The target is the fertility inhibition protein of Escherichia coli.

Target sequence: MTEQKRPVLTLKRKTEGETPTRSRKTIINVTTPPKWKVKKQKLAEKAAREAELTAKKAQARQALSIYLNLPTLDEAVNTLKPWWPGLFDGDTPRLLACGIRDVLLEDVAQRNIPLSHKKLRRALKAITRSESYLCAMKAGACRYDTEGYVTEHISQEEEVYAAERLDKIRRQNRIKAELQAVLDEQ

Its site combines a loop from L96 to G99, strand residues including R143, E152 and H153, and helices carrying D102, T128, E157, E158 and Y161. The binder is a nanobody, numbered sequentially rather than by an antibody scheme.

Starting binder: DVQLVESGGGLVQAGGSLRLSCAASGFTFSDYNMYWGRQAPGKGREWVSFIKWNGDETAYASSVKGRFTISRDNAKNTLYLQMNNLKPEDTALYYCAKQDSKYMPDAPLSWGQGTQVTVSS

Co-folded model of the target and the binder:
């Protein structure tokens, strides 16, 4: 199988298109494909790459759809702090008393606070699932009521639970960031 | 799955006492904080009392403090509410509740069906 036999001797049968360059010297270089074949291959490769990216983005969107879409921690603080400043140290949420959700819902009704139950629940969930909140759940740490009084303390079992949940939240946040990077790909 | 069955309600004269029970099944009762709530006719549900999973911390709404006592028996999977010196304004459907997520204060509660308490003057 010699290179000289294959490319050179079949000029007319191998020449499928217009060779825009030198006469017989260009024909002697039979390993160079015609311009129209190179352009066709480039268009096909571009189309295949675009289709692959579109499919990859569609898979990323589907994967992202299973995650809860909560407000940011800053948005949650701004939602709750005007009505219950005792739950916060500056802009930092304190650890919340167990049952605080129902206490706040009742207070919304009693004080006629213009805050929907859905918005309240989502803000609380955003706080308690934040990394900073879970990091603060150490044995002996205090939980606070709406008036800023201590109601209970974090047990060693609660600290273990919080650490496990923190690992889950961190893994979820990494996965979400990776999926979003796919969606941002060009 | 989670079942909470309240009992012990009834009709009682003002100044009287009742003891409510809540039988729990479908979860490890001793791992969860438990609550009592109530709903009077035409009103929203009101938080009444809280007890920690191991029983060593309790809290009460101001309207019942000093008159009501929450307790639990983890060996029997049962929550109790001792109600003393009952008043007509205590008339309500009383519910027990379990926190749906261990140790997360934002979790919704799972409520029982309730037991009626009626206090006549």
């Amino acid at each position: 199988m010699t290179e000289q036999k294959r490319p050179v001797l079949t000029l007319k049968r191998k020449t499928e298109g217009e060779t825009p360059t030198r006469s017989r010297k260009t024909i002697i270089n039979v390993t160079t494909p015609p311009k129209w074949k190179v352009k066709k291959q480039k268009l096909a490769e571009k189309a295949a790459r675009e289709a692959e990216l579109t499919a990859k983005k569609a898979q990323a969107r589907q994967a992202l759809s299973i995650y809860l879409n909560l407000p940011t921690l800053d948005e949650a603080v701004n939602t709750l702090k005007p009505w219950w400043p005792g739950l916060f140290d500056g802009d930092t949420p304190r650890l919340l008393a167990c049952g605080i959700r129902d206490v706040l819902l009742e207070d919304v009704a009693q004080r006629n606070i213009p805050l929907s139950h859905k918005k309240l629940r989502r803000a609380l969930k955003a706080i308690t699932r934040s990394e900073s909140y879970l990091c603060a759940m150490k044995a002996g740490a205090c939980r606070y009521d709406t008036e800023g009084y201590v109601t209970e303390h974090i047990s060693q079992e609660e600290e273990v639970y919080a650490a496990e949940r923190l690992d889950k939240i961190r893994r979820q946040n990494r996965i979400k960031a990776e999926l979003q990077a796919v969606l941002d790909e060009q | 799955d989670v079942q909470l069955v309240e009992s012990g309600g009834g009709l009682v004269q003002a100044g009287g006492s009742l003891r409510l029970s809540c039988a729990a099944s479908g979860f490890t009762f001793s791992d969860y904080n438990m609550y009592w709530g109530r709903q009077a006719p035409g009103k929203g549900r009101e938080w009444v009392s809280f007890i920690k999973w191991n029983g060593d911390e309790t809290a009460y709404a101001s309207s019942v403090k000093g008159r009501f006592t929450i307790s639990r028996d983890n060996a029997k999977n049962t929550l109790y509410l001792q109600m003393n010196n009952l008043k007509p304004e205590d008339t309500a459907l009383y519910y027990c509740a379990k926190q749906d997520s261990k140790y997360m204060p934002d979790a919704p509660l799972s409520w029982g069906q309730g037991t009626q308490v009626t206090v006549s003057s």

All structures and binding effects here are model predictions, so experiments might show something different. Each step mutates the parent, the best design so far.

Problem: Q99L and Y103K change CDR3, where Q99 grazes target C98 and Y103 contacts target R143, E157, E158 and Y161. Would this variant bind more weakly than the parent, or more strongly?

Solution: Probably neither; the predictions are roughly equal. L99 packs against C98, while K103 keeps the tyrosine's partners but loses its hydrogen bond to E157. The ring may be dispensable. The parent stays.

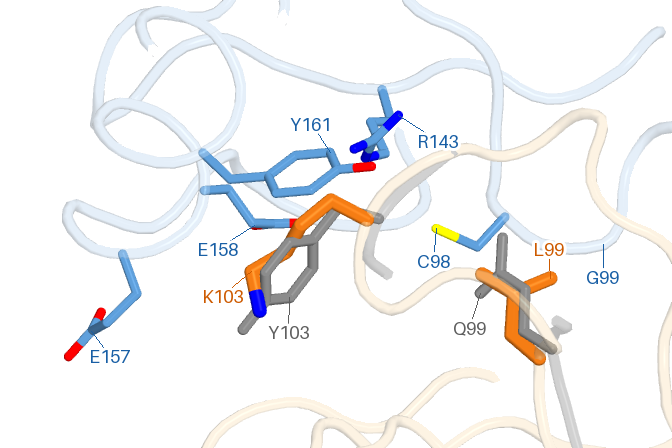
Q99L and Y103K near target C98, R143, E157 and Y161, with old side chains gray, new ones orange and target residues blue. Only one of the repeated predictions is pictured each time, with dashes for its possible hydrogen bonds; a bond that most other predictions lack is treated as absent in the text.

Problem: In CDR2, E57 rests against target E152. Does E57Q weaken or strengthen binding?

Solution: Neither; predicted binding is steady. Q57 hydrogen-bonds to the backbone of target H153 and removes a charge from beside another acid, but that is not enough to replace the parent.

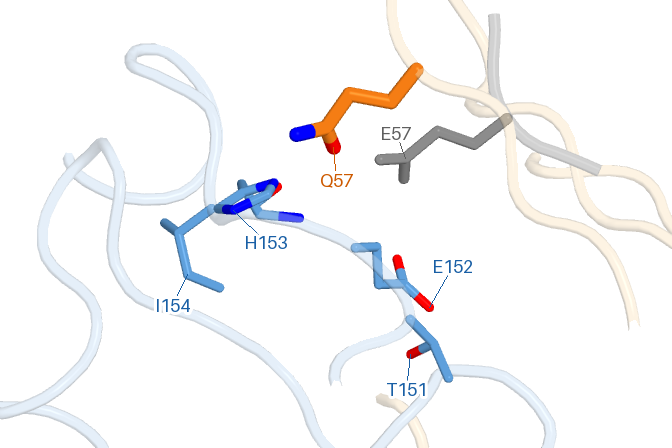
E57Q beside target E152 and H153.

Problem: CDR3's K102 forms a salt bridge with target E157, and P105 lies against target L96 and T128. Does binding go up, down or stay flat with K102D and P105F?

Solution: Down, by prediction. No reliable pose emerges. Turning E157's positive partner into an acid could cause repulsion, though the phenylalanine may also matter.

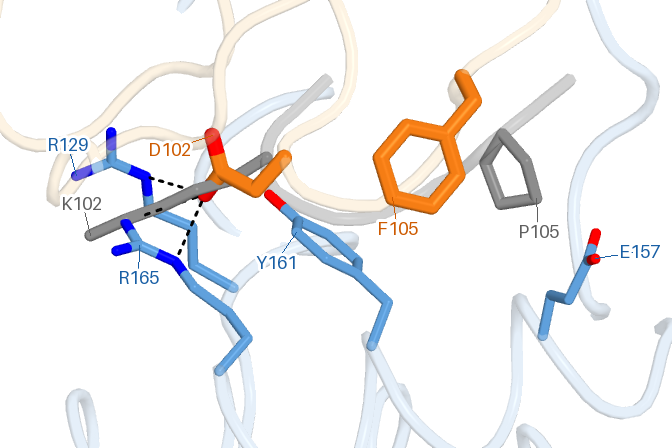
K102D and P105F near target R129, E157, Y161 and R165, with the old binder overlaid on the new pose.

Problem: F50 in CDR2 touches target E152, and L109 in CDR3 touches target D102. Is F50E with L109H beneficial, detrimental or neutral?

Solution: Detrimental, the model predicts. The pose is uncertain, but a new acid near E152 and the loss of hydrophobic packing are both plausible costs.

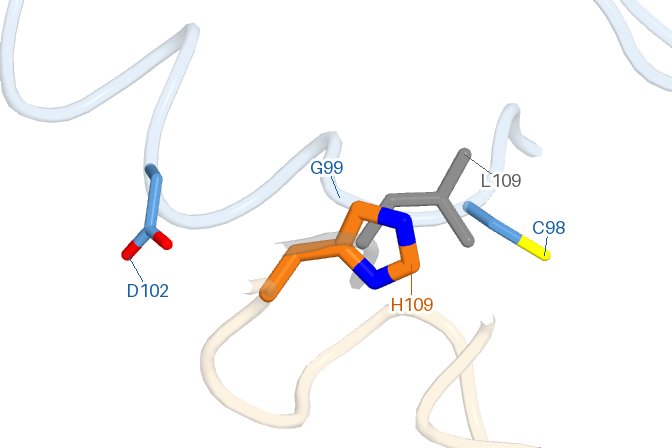
L109H near target C98, G99 and D102, with the old binder overlaid on the new pose.

Problem: D31 in CDR1 has no stable target contact, and W53 in CDR2 only brushes target E157. Would D31Y with W53R bind more weakly or more strongly?

Solution: Probably neither; it is predicted to match the parent, which stays. Both positions may be peripheral, though there is no trustworthy pose to confirm that.

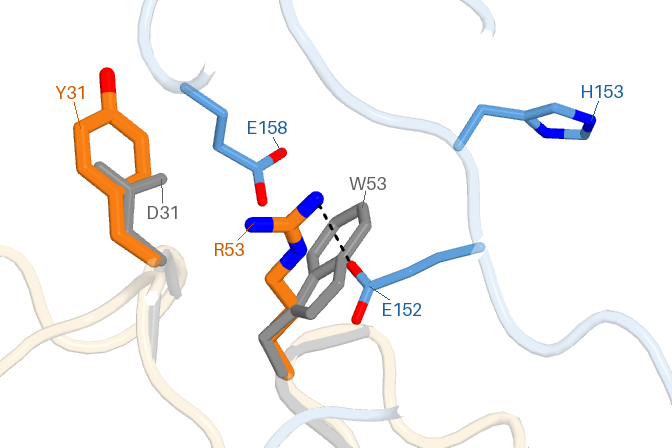
D31Y and W53R with target E152, H153 and E158, the old binder overlaid on the new pose.

Problem: Y35 in CDR1 leans on target C98, and binder E57 on target E152. Does Y35F with E57Q weaken or strengthen binding?

Solution: It greatly strengthens predicted binding, and this becomes the parent. F35 covers target C98 and G99, Q57 bonds to the H153 backbone, and binder K52 gains a salt bridge with E152, although it also nears the positive target R143. Since E57Q alone changes little, Y35F seems to make the difference, by itself or together with Q57. Without its hydroxyl, the ring may fit the target loop better.

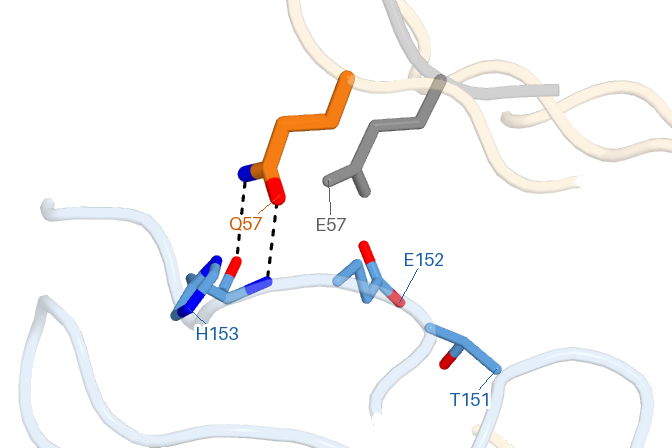
E57Q with target T151, E152 and H153.

Problem: Binder Q57 now holds target E152 and H153. P105 touches target L96, T128 and R143 and makes backbone hydrogen bonds with G99 and I100. Up, down or flat for Q57T with P105L?

Solution: Down, in the model. T57 hardly reaches E152, and L105 sits against L96 and C98. The pose shifts, moving binder F35 off the loop to target D102 and parting F50 from E152, which may explain the loss.

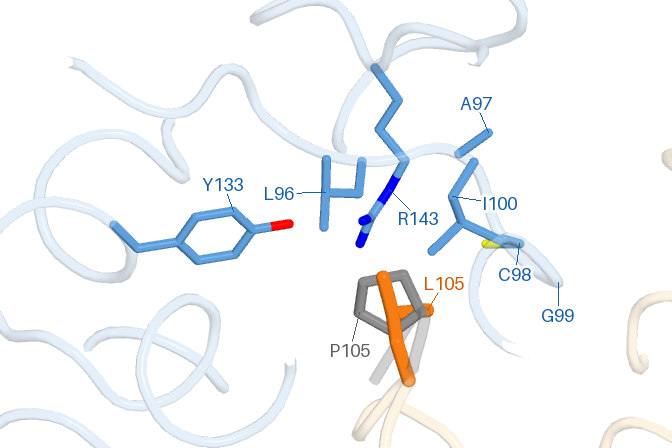
P105L beside target L96 to I100 and R143.

Problem: In this parent, W53 lies against target S155, E157 and E158, while P105 sits by the target loop. Is W53H with P105S beneficial, detrimental or neutral?

Solution: Beneficial, by prediction, and both mutations carry forward. H53 hydrogen-bonds to E157. S105 packs against target C98, keeps the backbone bond to G99, and hydrogen-bonds to R143 and the L96 backbone. A small hydroxyl side chain probably satisfies polar groups that proline cannot.

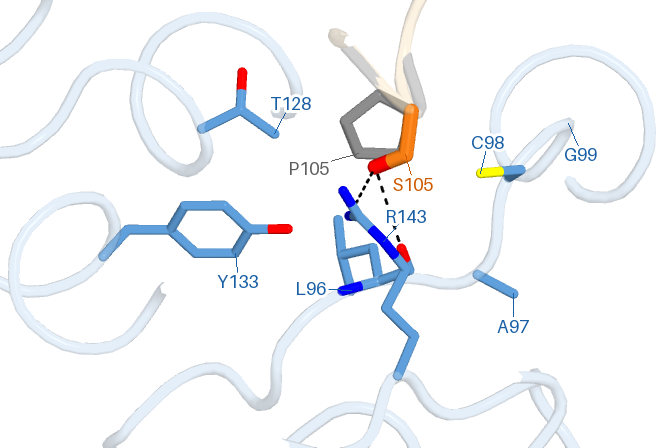
P105S among target L96, C98, G99 and R143.

Problem: S105P restores proline in place of the serine linking target L96 and R143. Would it bind more weakly or more strongly?

Solution: More weakly, the model suggests. Proline bonds through its backbone to target G99 and I100 but lacks serine's bonds to L96 and R143, and binder K52 and Q57 lose contacts with H153. This single reversal shows that serine itself contributes, so it stays.

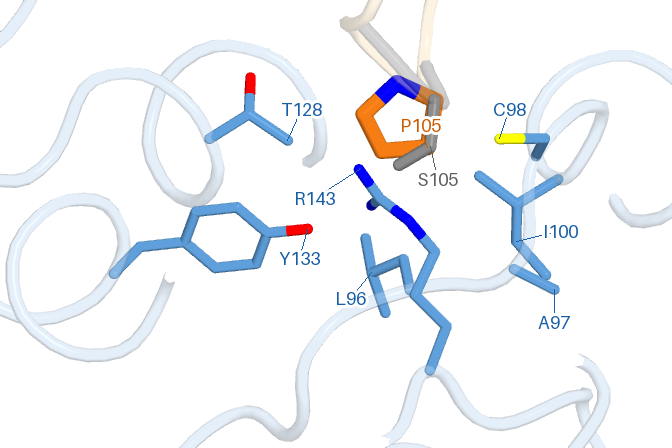
S105P among target L96, I100, T128 and R143.

Problem: N33 in CDR1 just grazes target C98, while S105 bonds to the target loop and R143. Does N33V with S105F weaken or strengthen binding?

Solution: Neither; computed binding holds steady and the parent stays. Both new side chains press against C98, and F105 also meets R143. Added packing may offset the lost hydrogen bonds.

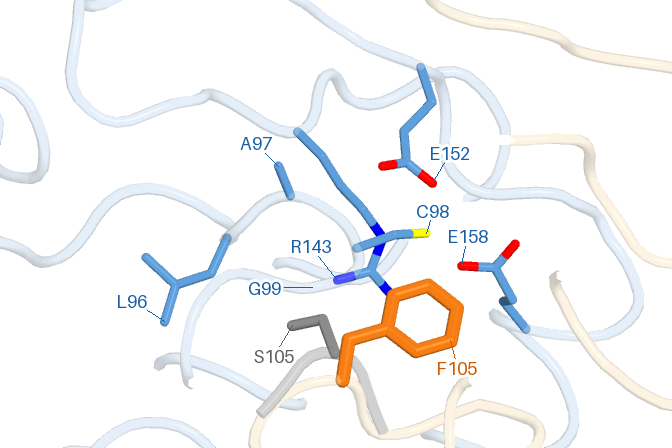
S105F near target C98, R143 and E158.

Problem: CDR3's M104 rests on target T128 and Y161, next to S105 and its bonds to L96 and R143. Up, down or flat for M104W with S105W?

Solution: Sharply down, by prediction. W104 moves to target R129 and R165, while W105 contacts C98, M137, R143, E158 and Y161. Two adjacent bulky rings apparently cannot make up for the methionine's fit and the serine's bonds.

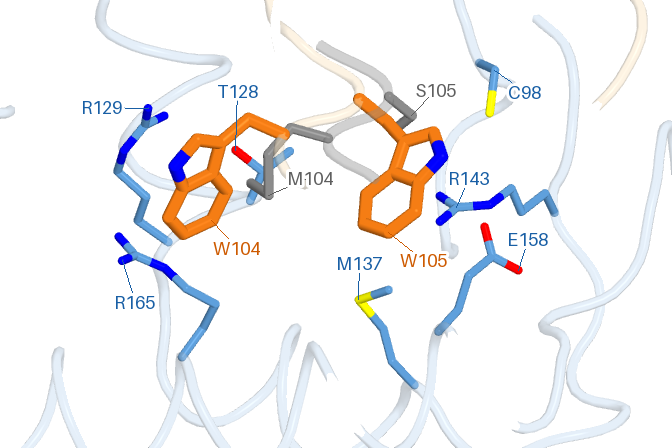
M104W and S105W with target T128, R129, M137, R143 and R165.

Problem: Binder F50 packs against target C98 and E152, and L109 against target G99 and D102, with a backbone bond to D102. Is F50N with L109R beneficial, detrimental or neutral?

Solution: Strongly detrimental in the model, with no dependable pose. Arginine might seem a good partner for D102, but this pair strips out two hydrophobic side chains that probably help seat the binder.

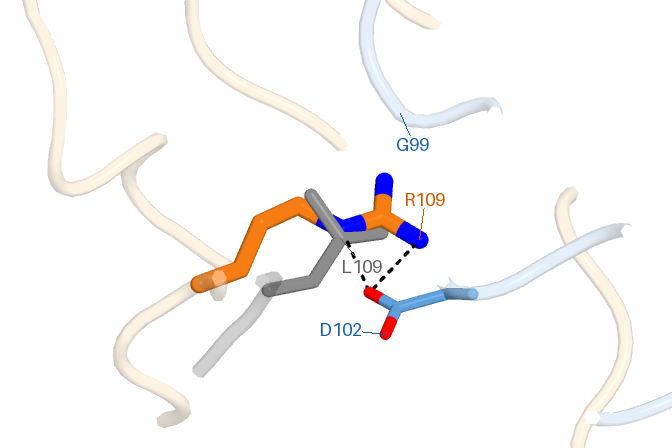
L109R near target G99 and D102.

Problem: Binder H53 hydrogen-bonds to target E157. Would H53R bind more weakly or more strongly?

Solution: Slightly more strongly, by prediction, making it the parent. R53 only skims E157, while binder Q57 gains a hydrogen bond to target H153. A positive charge near acids may help, but the contacts offer no clear explanation.

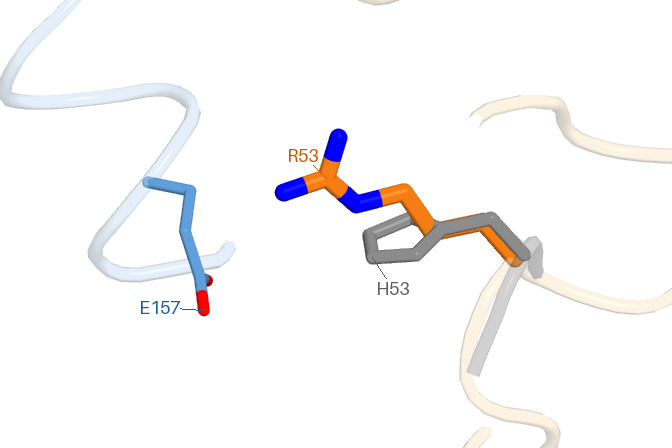
H53R beside target E157.

Problem: In CDR3, P108 rests on target R101, and L109 on target G99 and D102. Up, down or flat for P108W with L109T?

Solution: Far down, the model predicts, and it cannot place the binder reliably. Losing proline's rigidity or leucine's packing could be responsible, as could the tryptophan's bulk.

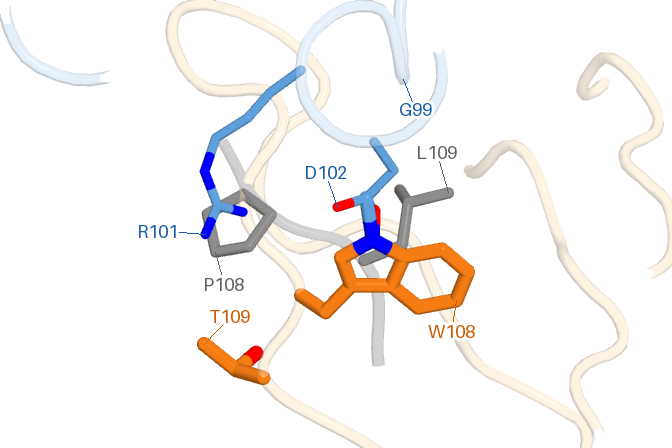
P108W and L109T near target G99, R101 and D102.

Problem: CDR2's K52 touches target E152, bonds to the H153 backbone and forms a salt bridge with E158, while S105 links the target loop and R143. Does K52R with S105Y weaken or strengthen binding?

Solution: It greatly weakens predicted binding. R52 keeps the H153 and E158 interactions and adds a bond to target S155. Y105 lies against C98 and R143 and bonds to E158. Losing serine's bonds and some Q57 contacts with H153 may outweigh these gains, though neither mutation can be singled out.

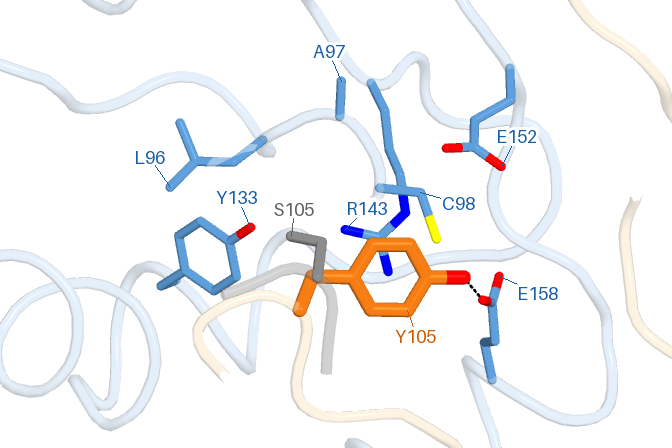
S105Y near target C98, R143 and E158.

The best design carries Y35F, W53R, E57Q and P105S. It is predicted to bind far better than the start, with a confidently modelled interface.

Final binder: DVQLVESGGGLVQAGGSLRLSCAASGFTFSDYNMFWGRQAPGKGREWVSFIKRNGDQTAYASSVKGRFTISRDNAKNTLYLQMNNLKPEDTALYYCAKQDSKYMSDAPLSWGQGTQVTVSS

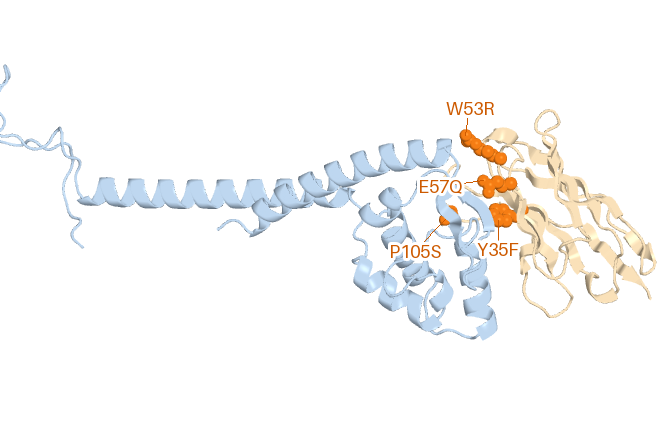
The final complex, with the target pale blue, the binder pale orange and side chains that differ from the start as orange spheres.

The predictions favor a close fit around the target's L96 to G99 loop, with phenylalanine at binder position 35 and serine at 105, whose small polar side chain can reach both the loop backbone and R143. In CDR2, they favor F50 against target C98 and E152, K52 paired with E158, and Q57 bonding to H153, with a slight preference for arginine over histidine at 53. In CDR3, the best design keeps Y103 and M104 against target Y161, D106 on T128, P108 on R101 and L109 on G99 and D102.

They argue against polar replacements at binder positions 50 and 109, new acids facing target E152 or E157, and tryptophans at both 104 and 105, although each warning comes from paired mutations. Larger residues at 105 at best break even, even when they add contacts.